# An antibody Fv against a Clostridiaceae helix-turn-helix domain protein

The target, a helix-turn-helix domain protein from Clostridiaceae: MLSDNIKRLMTVKNITSKKLAEMVGVSPTHISYILNNKREPSMELLNKIATALGVSIDEVFQTKSLNEPSSSSKNTSHDEKKKQISTVAAHLEEKNLTPQKLKLLNDYIDILFNDEF

The starting Fv, with heavy chain (HC) and light chain (LC) each numbered sequentially: VH: EVQLQESGPSLVKPSQTLSLTCSVTGDSITIGQWSWIRKFPGNKLEYMGYIYDDGETGYHPSLKSRISITRDTSKNQYYLQLNSVTTEDTATYYCASNFHEVWGAGTTVTVSS VL: DIVLTQSPATLSVTPGDSVSLSCRASQSIYKMLHWYQQKSHESPRLLIKYATDLMSGIPSRFSGSGSGTDFTLSINSVETEDFGMYFCQQSYTSHKTFGGGTKLEIK

This is the structural model for those sequences.
């Protein structure tokens, strides 16, 4: 799904749904509804999402079937999960966390774990 | 499960206003995107417009001067109003939700003298 | 306006055949193309979103491909419940449009 790829890119780029909403000029609810398939995103919004995530529009449409990186990863264990968590933590350590940024991160974490993206 | 049901007149005279209701059960219209689509004789489909959960609307440009989509959240209903109809507005009208994953059964409206 | 041209207009097949239905857009719409099925006396049903994403509950014999201007809906081993109309729809513009449809009928 397009929404799953956007969520994956958000995780990789360490961008919360609240921050993404701010960057593209829509409400956090609007982004949440797109990510949960409750609203259909416009092409204009998809272009803004791609820009905010620092990726091409083609990458936004990418499924796991894109073979170039083929990092394919179906057989890798929960070591991959730990690596992903560590990547987020390391990225946070490199950043200058402000109280506002911390709040945005906490909101995103709540969304990821309570709603089962 | 989400269910949508269209209701309204089956016959409307030219130059009158067509008014249809979509009654929604199983989900709140305050969440997501809610649409009107029509199917002309000859199996041609036209996307007429939508209303978002926050009340904002978008309309097909060819209909923008004649169309209005509104809602009543307390009744969990949304509405189509199409002004100044002609015989070319004869169609089956559908309401639909969430990338059109669930559609109503449709209601056939004939515009005739 | 973006015009979607579906071909063929009618496709007559025997159950068990594999088929491909074409949708061509008048300009690039990236992957903003969706496929619907409408059987007799039923409302349309969404099969595929964004050219390739199969909807939940749709049999795996359905698949979609394409991007840009050329799109294909494929049915591997047609079953009797698959006969009906198939429409493509673009969401690239707010002025959304449908193709003219392909009728899949029993030979």
């Amino acid at each position: 799904m397009l929404s799953d790829n956007i969520k994956r890119l958000m995780t990789v780029k360490n961008i919360t749904s609240k921050k993404l909403a701010e960057m593209v000029g829509v409400s956090p609810t609007h982004i949440s509804y797109i990510l949960n398939n409750k609203r259909e995103p416009s092409m204009e919004l998809l272009n803004k999402i791609a820009t905010a995530l620092g990726v091409s529009i083609d990458e936004v449409f990418q499924t796991k079937s894109l073979n170039e990186p083929s990092s394919s990863s179906k057989n890798t264990s929960h070591d991959e999960k730990k690596k992903q968590i560590s990547t987020v933590a390391a990225h946070l350590e490199e950043k200058n966390l402000t109280p506002q940024k911390l709040k945005l991160l906490n909101d995103y974490i709540d969304i990821l774990f309570n709603d089962e993206f | 499960e989400v269910q949508l049901q269209e209701s309204g007149p089956s016959l409307v005279k030219p130059s009158q206003t067509l008014s249809l209701t979509c009654s929604v059960t199983g989900d709140s219209i305050t969440i997501g995107q809610w649409s009107w689509i029509r199917k002309f004789p000859g199996n041609k489909l036209e996307y007429m417009g939508y209303i978002y959960d926050d009340g904002e609307t978008g309309y097909h440009p060819s209909l923008k001067s004649r169309i209005s989509i509104t809602r009543d959240t307390s009744k969990n209903q949304y509405y189509l109003q199409l002004n100044s109809v002609t015989t070319e507005d004869t169609a089956t009208y559908y309401c639909a939700s969430n990338f059109h994953e669930v559609w109503g059964a449709g209601t056939t409206v004939t515009v005739s003298s | 306006d973006i015009v979607l041209t579906q071909s063929p207009a009618t496709l007559s097949v025997t159950p068990g055949d594999s088929v491909s239905l074409s949708c061509r857009a008048s300009q690039s719409i990236y992957k903003m193309l969706h496929w619907y099925q409408q059987k007799s006396h039923e409302s349309p049903r969404l099969l595929i979103k964004y050219a390739t994403d199969l909807m939940s509950g749709i049999p795996s014999r359905f698949s979609g491909s394409g991007s840009g201007t050329d799109f294909t809906l494929s049915i591997n081993s047609v079953e009797t419940e698959d006969f009906g109309m198939y429409f493509c729809q673009q969401s690239y513009t707010s002025h959304k449009t449908f193709g003219g449809g392909t009728k899949l009928e029993i030979k």

All structures and outcomes here were computed, and none was measured.

## Round 1

HC tyrosine 52 was changed to tryptophan and LC aspartate 53 to leucine. The tyrosine, in CDR-H2, had rested against target Arg39. The aspartate, in CDR-L2, had touched target Met1 and hydrogen-bonded to the backbone of Leu2.

Predicted affinity was far lower than that of the starting design, which remained the current lead. The variant could not be placed reliably on the target, and neither replacement could be singled out.

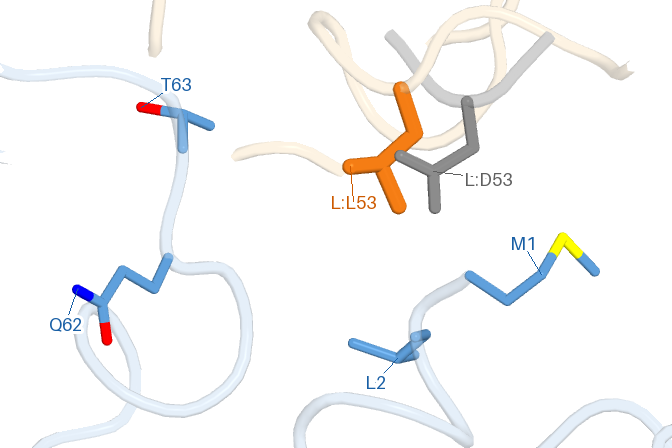
LC aspartate 53 to leucine near target Met1 and Leu2, with the old side chain gray, the new one orange and target residues blue. Dashes in these pictures mark polar contacts in a single prediction; a bond that most other predictions lack is treated as absent in the text.

## Round 2

LC tyrosine 92, which lay against target Met43 from CDR-L3, was changed to lysine.

The predicted outcome for binding was essentially no change, and the replacement was not kept. Lysine still touched Met43, although LC Tyr30 lost target Ile57. Its hydrocarbon stem may have stood in for the ring.

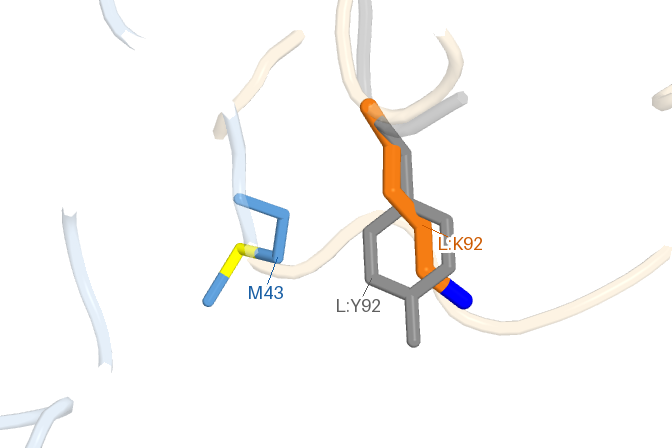
LC tyrosine 92 to lysine beside target Met43.

## Round 3

HC histidine 100, a CDR-H3 residue with no consistent target contact, was changed to arginine.

In predicted binding, the variant was improved, and it became the current lead. Arginine formed a salt bridge with target Glu40, probably helped by its greater reach and dependable positive charge. HC Tyr52 also gained contact with target His30, HC Asn98 met Lys38, and LC Lys49 hydrogen-bonded to Asn37.

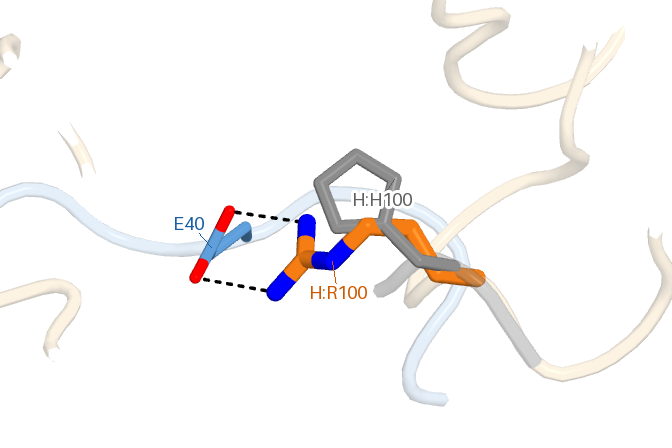
HC histidine 100 to arginine beside target Glu40.

## Round 4

HC phenylalanine 99, which leaned on target Glu40 from CDR-H3, was changed to leucine.

Per the model, this probably impaired recognition severely, and the current lead stood. Leucine touched target Asn37 and Lys38 instead. HC Asn98 and LC Lys49 engaged Glu40, but the contacts of HC Ile31, Tyr52 and Asn98 with target Tyr33, His30 and Lys38, respectively, disappeared. In this setting, the smaller side chain may have shifted how the heavy chain sat.

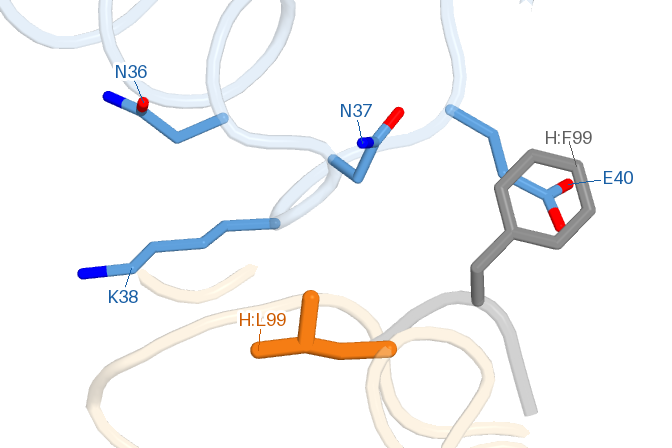
HC phenylalanine 99 to leucine near target Asn37, Lys38 and Glu40.

## Round 5

HC tyrosine 52, now against target His30 and Arg39, was changed to tryptophan.

Swapping in tryptophan left a much weaker predicted binder, and it was discarded. The new ring touched the same residues, so the contacts did not explain the loss. Its greater bulk or lack of a hydroxyl may have mattered.

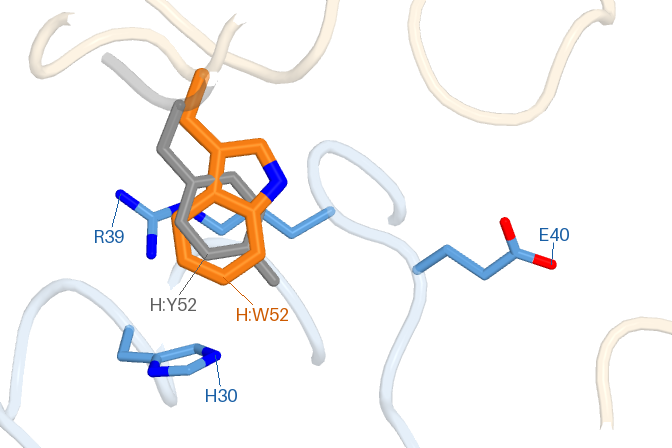
HC tyrosine 52 to tryptophan near target His30 and Arg39.

## Round 6

HC phenylalanine 99 was changed to serine and LC lysine 31, in CDR-L1, to methionine. They had touched target Glu40 and Phe61, respectively.

With these replacements, the binder was expected to bind far less tightly, and neither was kept. Methionine retained Phe61, while serine met target Lys38. HC Arg100 lost its salt bridge to Glu40 and sat near the like-charged Lys38. That rearrangement was a plausible cause, though neither replacement was isolated.

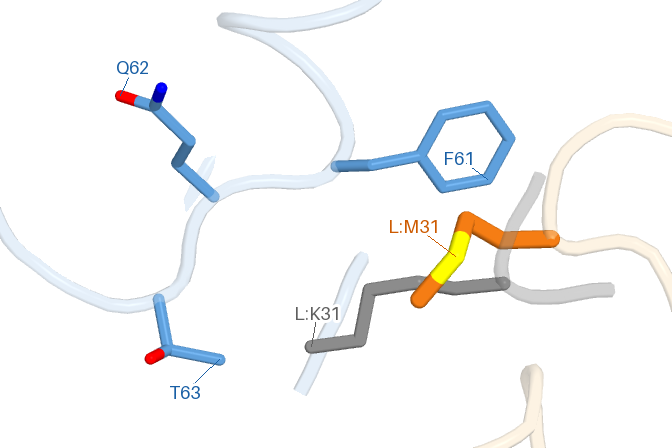
LC lysine 31 to methionine near target Phe61.

## Round 7

LC tyrosine 50, which rested on target Leu2 from CDR-L2, was changed to methionine.

Modelled affinity was far lower than that of the current lead, which was retained. Methionine kept Leu2 and reached Phe61, while HC Tyr52 lost target His30. The contacts gave no clear explanation, but a rigid ring may suit this hydrophobic surface better than a flexible chain.

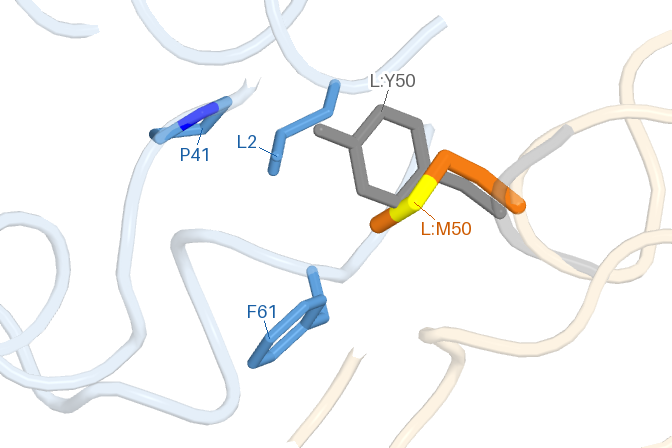
LC tyrosine 50 to methionine near target Leu2 and Phe61.

## Round 8

HC tyrosine 52 was changed to glutamine and LC lysine 31 to phenylalanine. The tyrosine had contacted target His30 and Arg39, and the lysine Phe61.

The computed outcome was a steep decline in binding, so both were dropped. Phenylalanine stayed on Phe61, but glutamine only grazed Arg39, and HC Gln33 lost its hydrogen bond to the backbone of target Glu40. Poorer support for that target loop may have contributed, though the effects could not be separated.

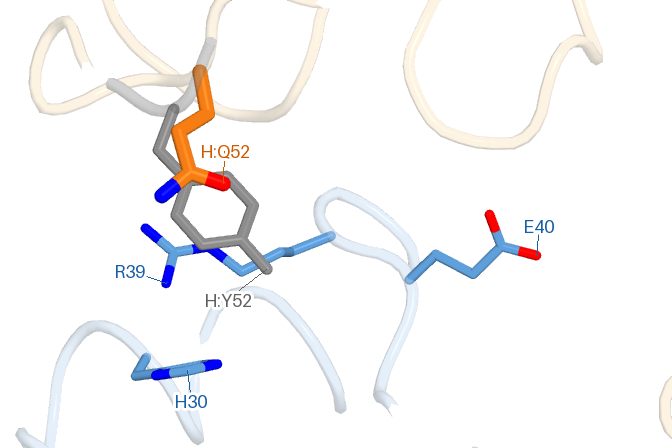
HC tyrosine 52 to glutamine near target His30, Arg39 and Glu40.

## Round 9

HC asparagine 98, in CDR-H3 against target Lys38, was changed to tyrosine.

Predicted binding was improved, making this variant the current lead. The partner was still Lys38. An aromatic ring offers a broad face to a lysine's hydrocarbon stem and can attract its charge, which may explain the gain.

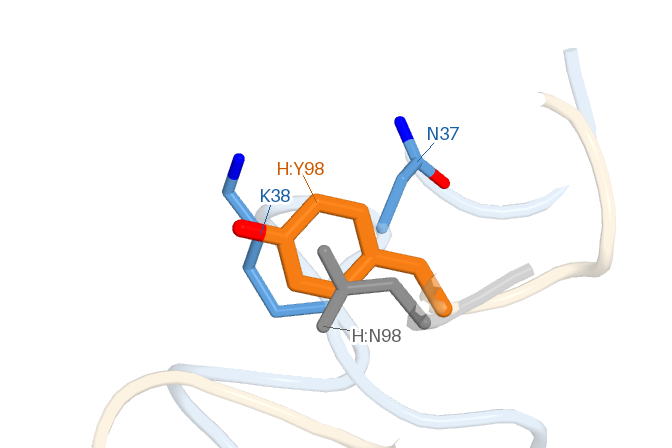
HC asparagine 98 to tyrosine near target Asn37 and Lys38.

## Round 10

In CDR-H1, HC glycine 32 was changed to glutamate and HC glutamine 33 to asparagine. The glycine had brushed target Tyr33, Lys38 and Arg39. The glutamine had touched Arg39, made a backbone-to-backbone hydrogen bond with Lys38, and bonded to the backbone of Glu40.

Per the model, the pair probably impaired recognition greatly, and it was set aside. No dependable binding mode emerged. Glutamate may have crowded the close approach, or the shorter asparagine may have fallen short of Glu40.

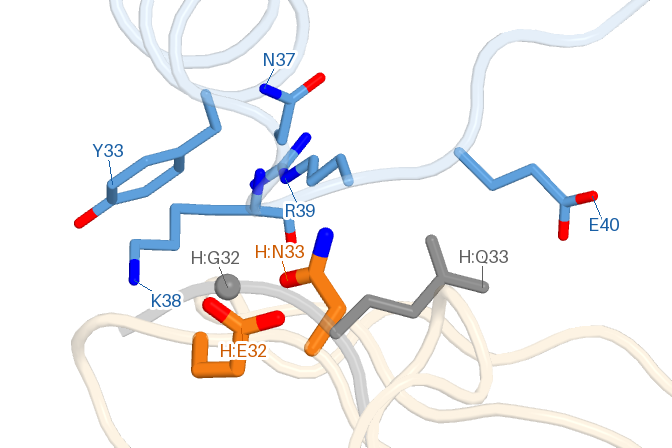
HC glycine 32 to glutamate and glutamine 33 to asparagine, laid onto the earlier design's pose near target Tyr33, Lys38, Arg39 and Glu40.

## Round 11

HC glycine 32, lightly touching target Tyr33, Lys38 and Arg39, was changed to serine. HC tyrosine 52, against target His30 and Arg39, was changed to tryptophan.

Swapping these in gave a far weaker predicted binder, with no trustworthy placement, and the current lead stood. Tryptophan had already been costly alone in round 5, so little could be concluded about serine.

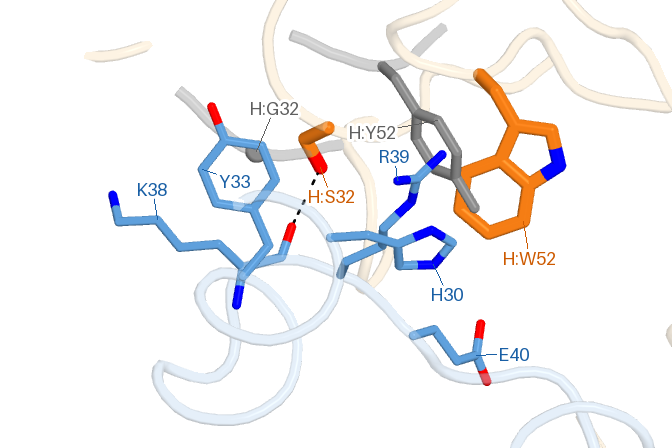
HC glycine 32 to serine and tyrosine 52 to tryptophan near target His30, Tyr33, Lys38 and Arg39.

## Round 12

HC tyrosine 98 was changed back to asparagine, and HC arginine 100 to asparagine. The tyrosine had lain against target Lys38, and the arginine had paired with Glu40.

With both replacements, the binder was expected to bind much less tightly, and neither was kept. Asn98 still touched Lys38, but Asn100 found no steady partner. HC Gln33 also lost target Arg39, and HC Tyr52 lost His30. The decline was consistent with undoing the gains of rounds 3 and 9.

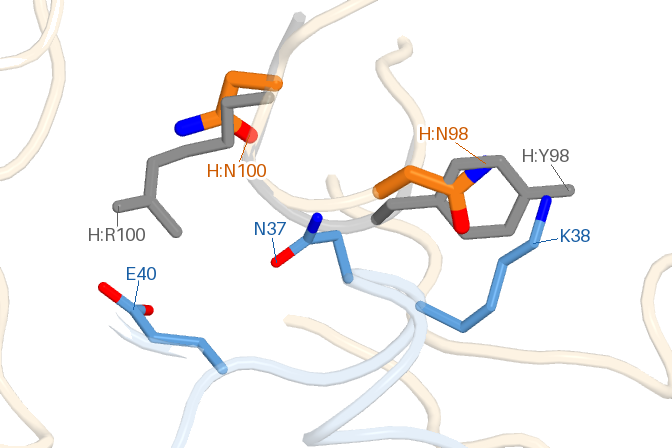
HC tyrosine 98 to asparagine and arginine 100 to asparagine near target Lys38 and Glu40.

## Round 13

HC aspartate 54, which formed a salt bridge with target Arg39 from CDR-H2, was changed to isoleucine.

Computed affinity fell far below that of the current lead, which was retained. Isoleucine made no lasting target contact, and HC Tyr52 lost His30. A salt bridge gained between HC Asp27 and target Lys38 apparently could not make up for the missing charge beside Arg39.

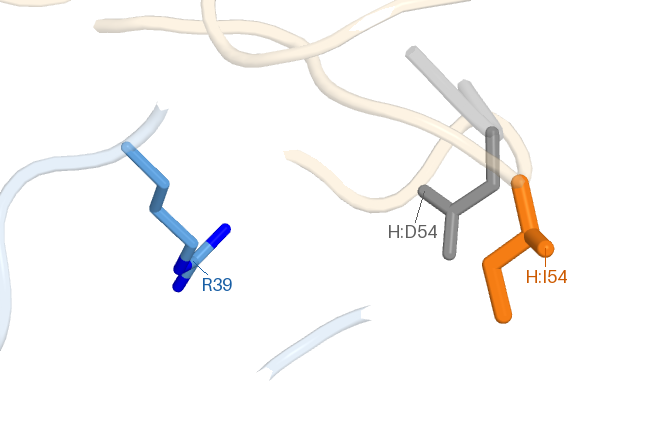
HC aspartate 54 to isoleucine near target Arg39.

## Round 14

HC phenylalanine 99 was changed to leucine and LC methionine 32 to leucine. The phenylalanine had touched target Glu40. The methionine, in CDR-L1, had nestled among the target's helical residues Met43, Leu46 and Phe61.

The predicted outcome for binding was an improvement, and both replacements entered the current lead. LC Leu32 kept the same hydrophobic partners, while HC Leu99 touched target Asn37, Arg39 and Glu40. LC Lys49 gained a salt bridge to Glu40, LC Tyr50 reached target Met1, and LC Asp53 hydrogen-bonded to the Met1 backbone. HC Tyr52 lost His30.

Leu99 had fared badly in round 4, so its effect probably depended on LC Leu32, HC Tyr98 or both. Leu32 was never tested alone, and neither new leucine could take sole credit.

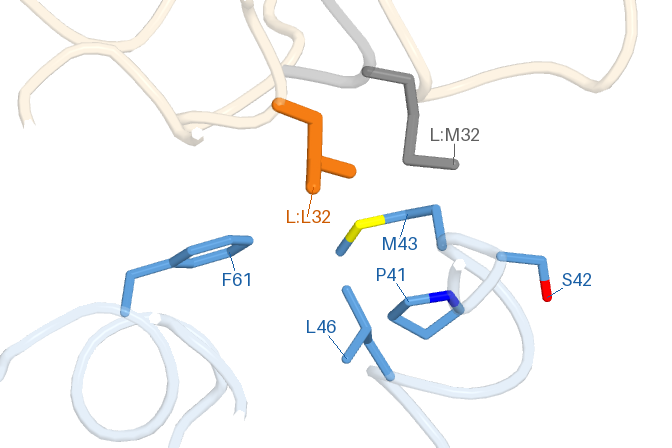
LC methionine 32 to leucine among target Met43, Leu46 and Phe61.

## Round 15

LC aspartate 53, which touched target Met1 and hydrogen-bonded to its backbone, was changed to asparagine.

In predicted binding, the variant was about unchanged, and aspartate was retained. Asparagine stayed against Met1 without the hydrogen bond, suggesting that neither that bond nor the negative charge was essential.

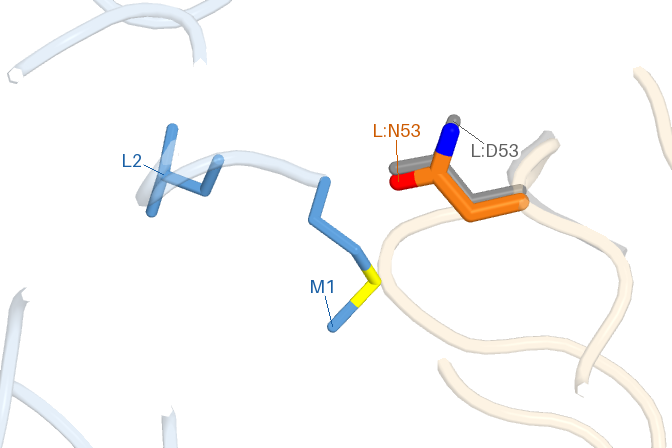
LC aspartate 53 to asparagine near target Met1 and Leu2.

## Round 16

LC aspartate 53, with the same contacts to target Met1, was changed to leucine.

Per the model, this probably impaired recognition sharply, and it was not adopted. Leucine touched target Met1 and Thr63, and LC Tyr30 and Tyr50 gained Asp58 and Phe61, respectively. However, LC Lys49 and Tyr50 lost Met1, and LC Leu32 lost target Leu46. Since asparagine had been tolerated, the likely trouble was a nonpolar side chain disturbing the neighboring packing.

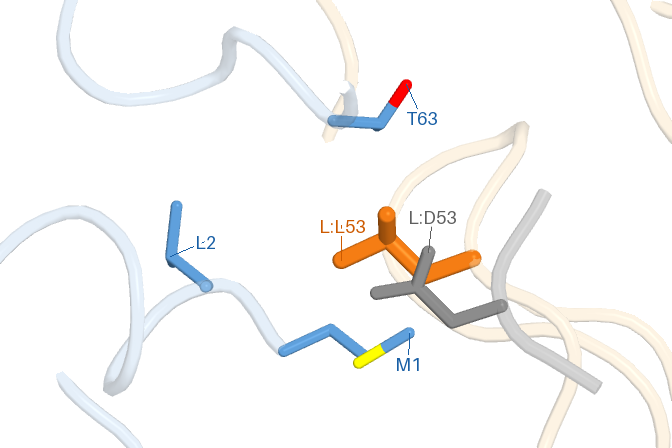
LC aspartate 53 to leucine near target Met1, Leu2 and Thr63.

## Round 17

HC arginine 100, salt-bridged to target Glu40, was changed to glutamate.

Swapping in glutamate left a weaker predicted binder, and the current lead stood. The new carboxylate sat close to that of Glu40, presumably trading attraction for repulsion. New contacts from LC Tyr50 and Lys96 to Glu40 may have softened the loss.

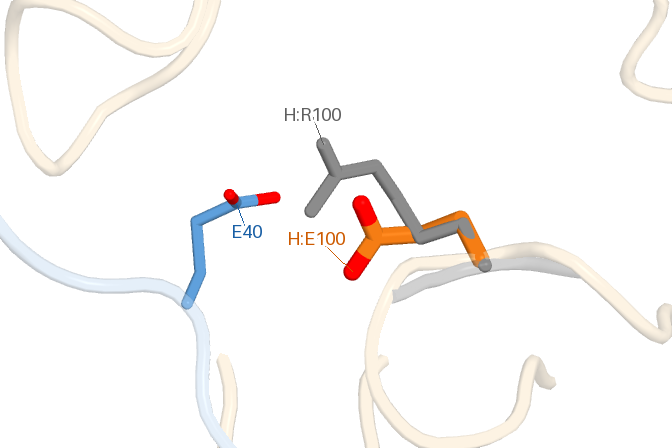
HC arginine 100 to glutamate beside target Glu40.

## What the target wants from a binder

The best design came from round 14. It carried HC asparagine 98 to tyrosine, HC phenylalanine 99 to leucine, HC histidine 100 to arginine and LC methionine 32 to leucine. Its interface was modelled with confidence, and its predicted binding was far better than at the start.

Its sequence: VH: EVQLQESGPSLVKPSQTLSLTCSVTGDSITIGQWSWIRKFPGNKLEYMGYIYDDGETGYHPSLKSRISITRDTSKNQYYLQLNSVTTEDTATYYCASYLREVWGAGTTVTVSS VL: DIVLTQSPATLSVTPGDSVSLSCRASQSIYKLLHWYQQKSHESPRLLIKYATDLMSGIPSRFSGSGSGTDFTLSINSVETEDFGMYFCQQSYTSHKTFGGGTKLEIK

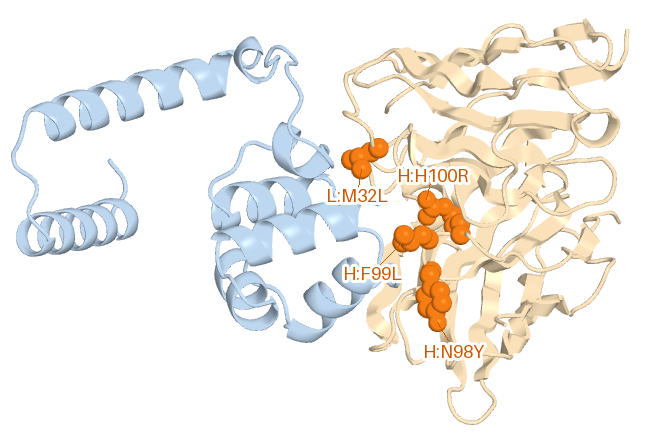
The whole final complex, with the target pale blue, the binder pale orange and side chains that differ from the start as orange spheres.

The predictions favored matching the target's Lys38–Arg39–Glu40 loop residue by residue. Lys38 suited a ring at HC Tyr98. Arg39 suited negative charge from HC Asp53 and Asp54, with HC Tyr52 alongside. Glu40 suited positive charge from HC Arg100, LC Lys49 and LC Lys96. HC Gln33 held the loop's backbone, next to the compact Gly32.

On the target's hydrophobic surface, the favored design placed LC Leu32 against Met43, Leu46 and Phe61, and LC Tyr30 against Met43, Ile57 and Phe61. At target Met1 and Leu2, the predictions favored the ring of LC Tyr50 and a small polar residue at LC 53. LC 92 accepted either tyrosine or lysine.

The predictions argued against tryptophan at HC 52, isoleucine at HC 54, negative charge at HC 100, methionine at LC 50 and leucine at LC 53. Paired replacements involving HC 32, HC 33 or LC 31 also fared poorly, though none of these positions was tested alone. Leucine at HC 99 was favored only in the company of HC Tyr98 and LC Leu32.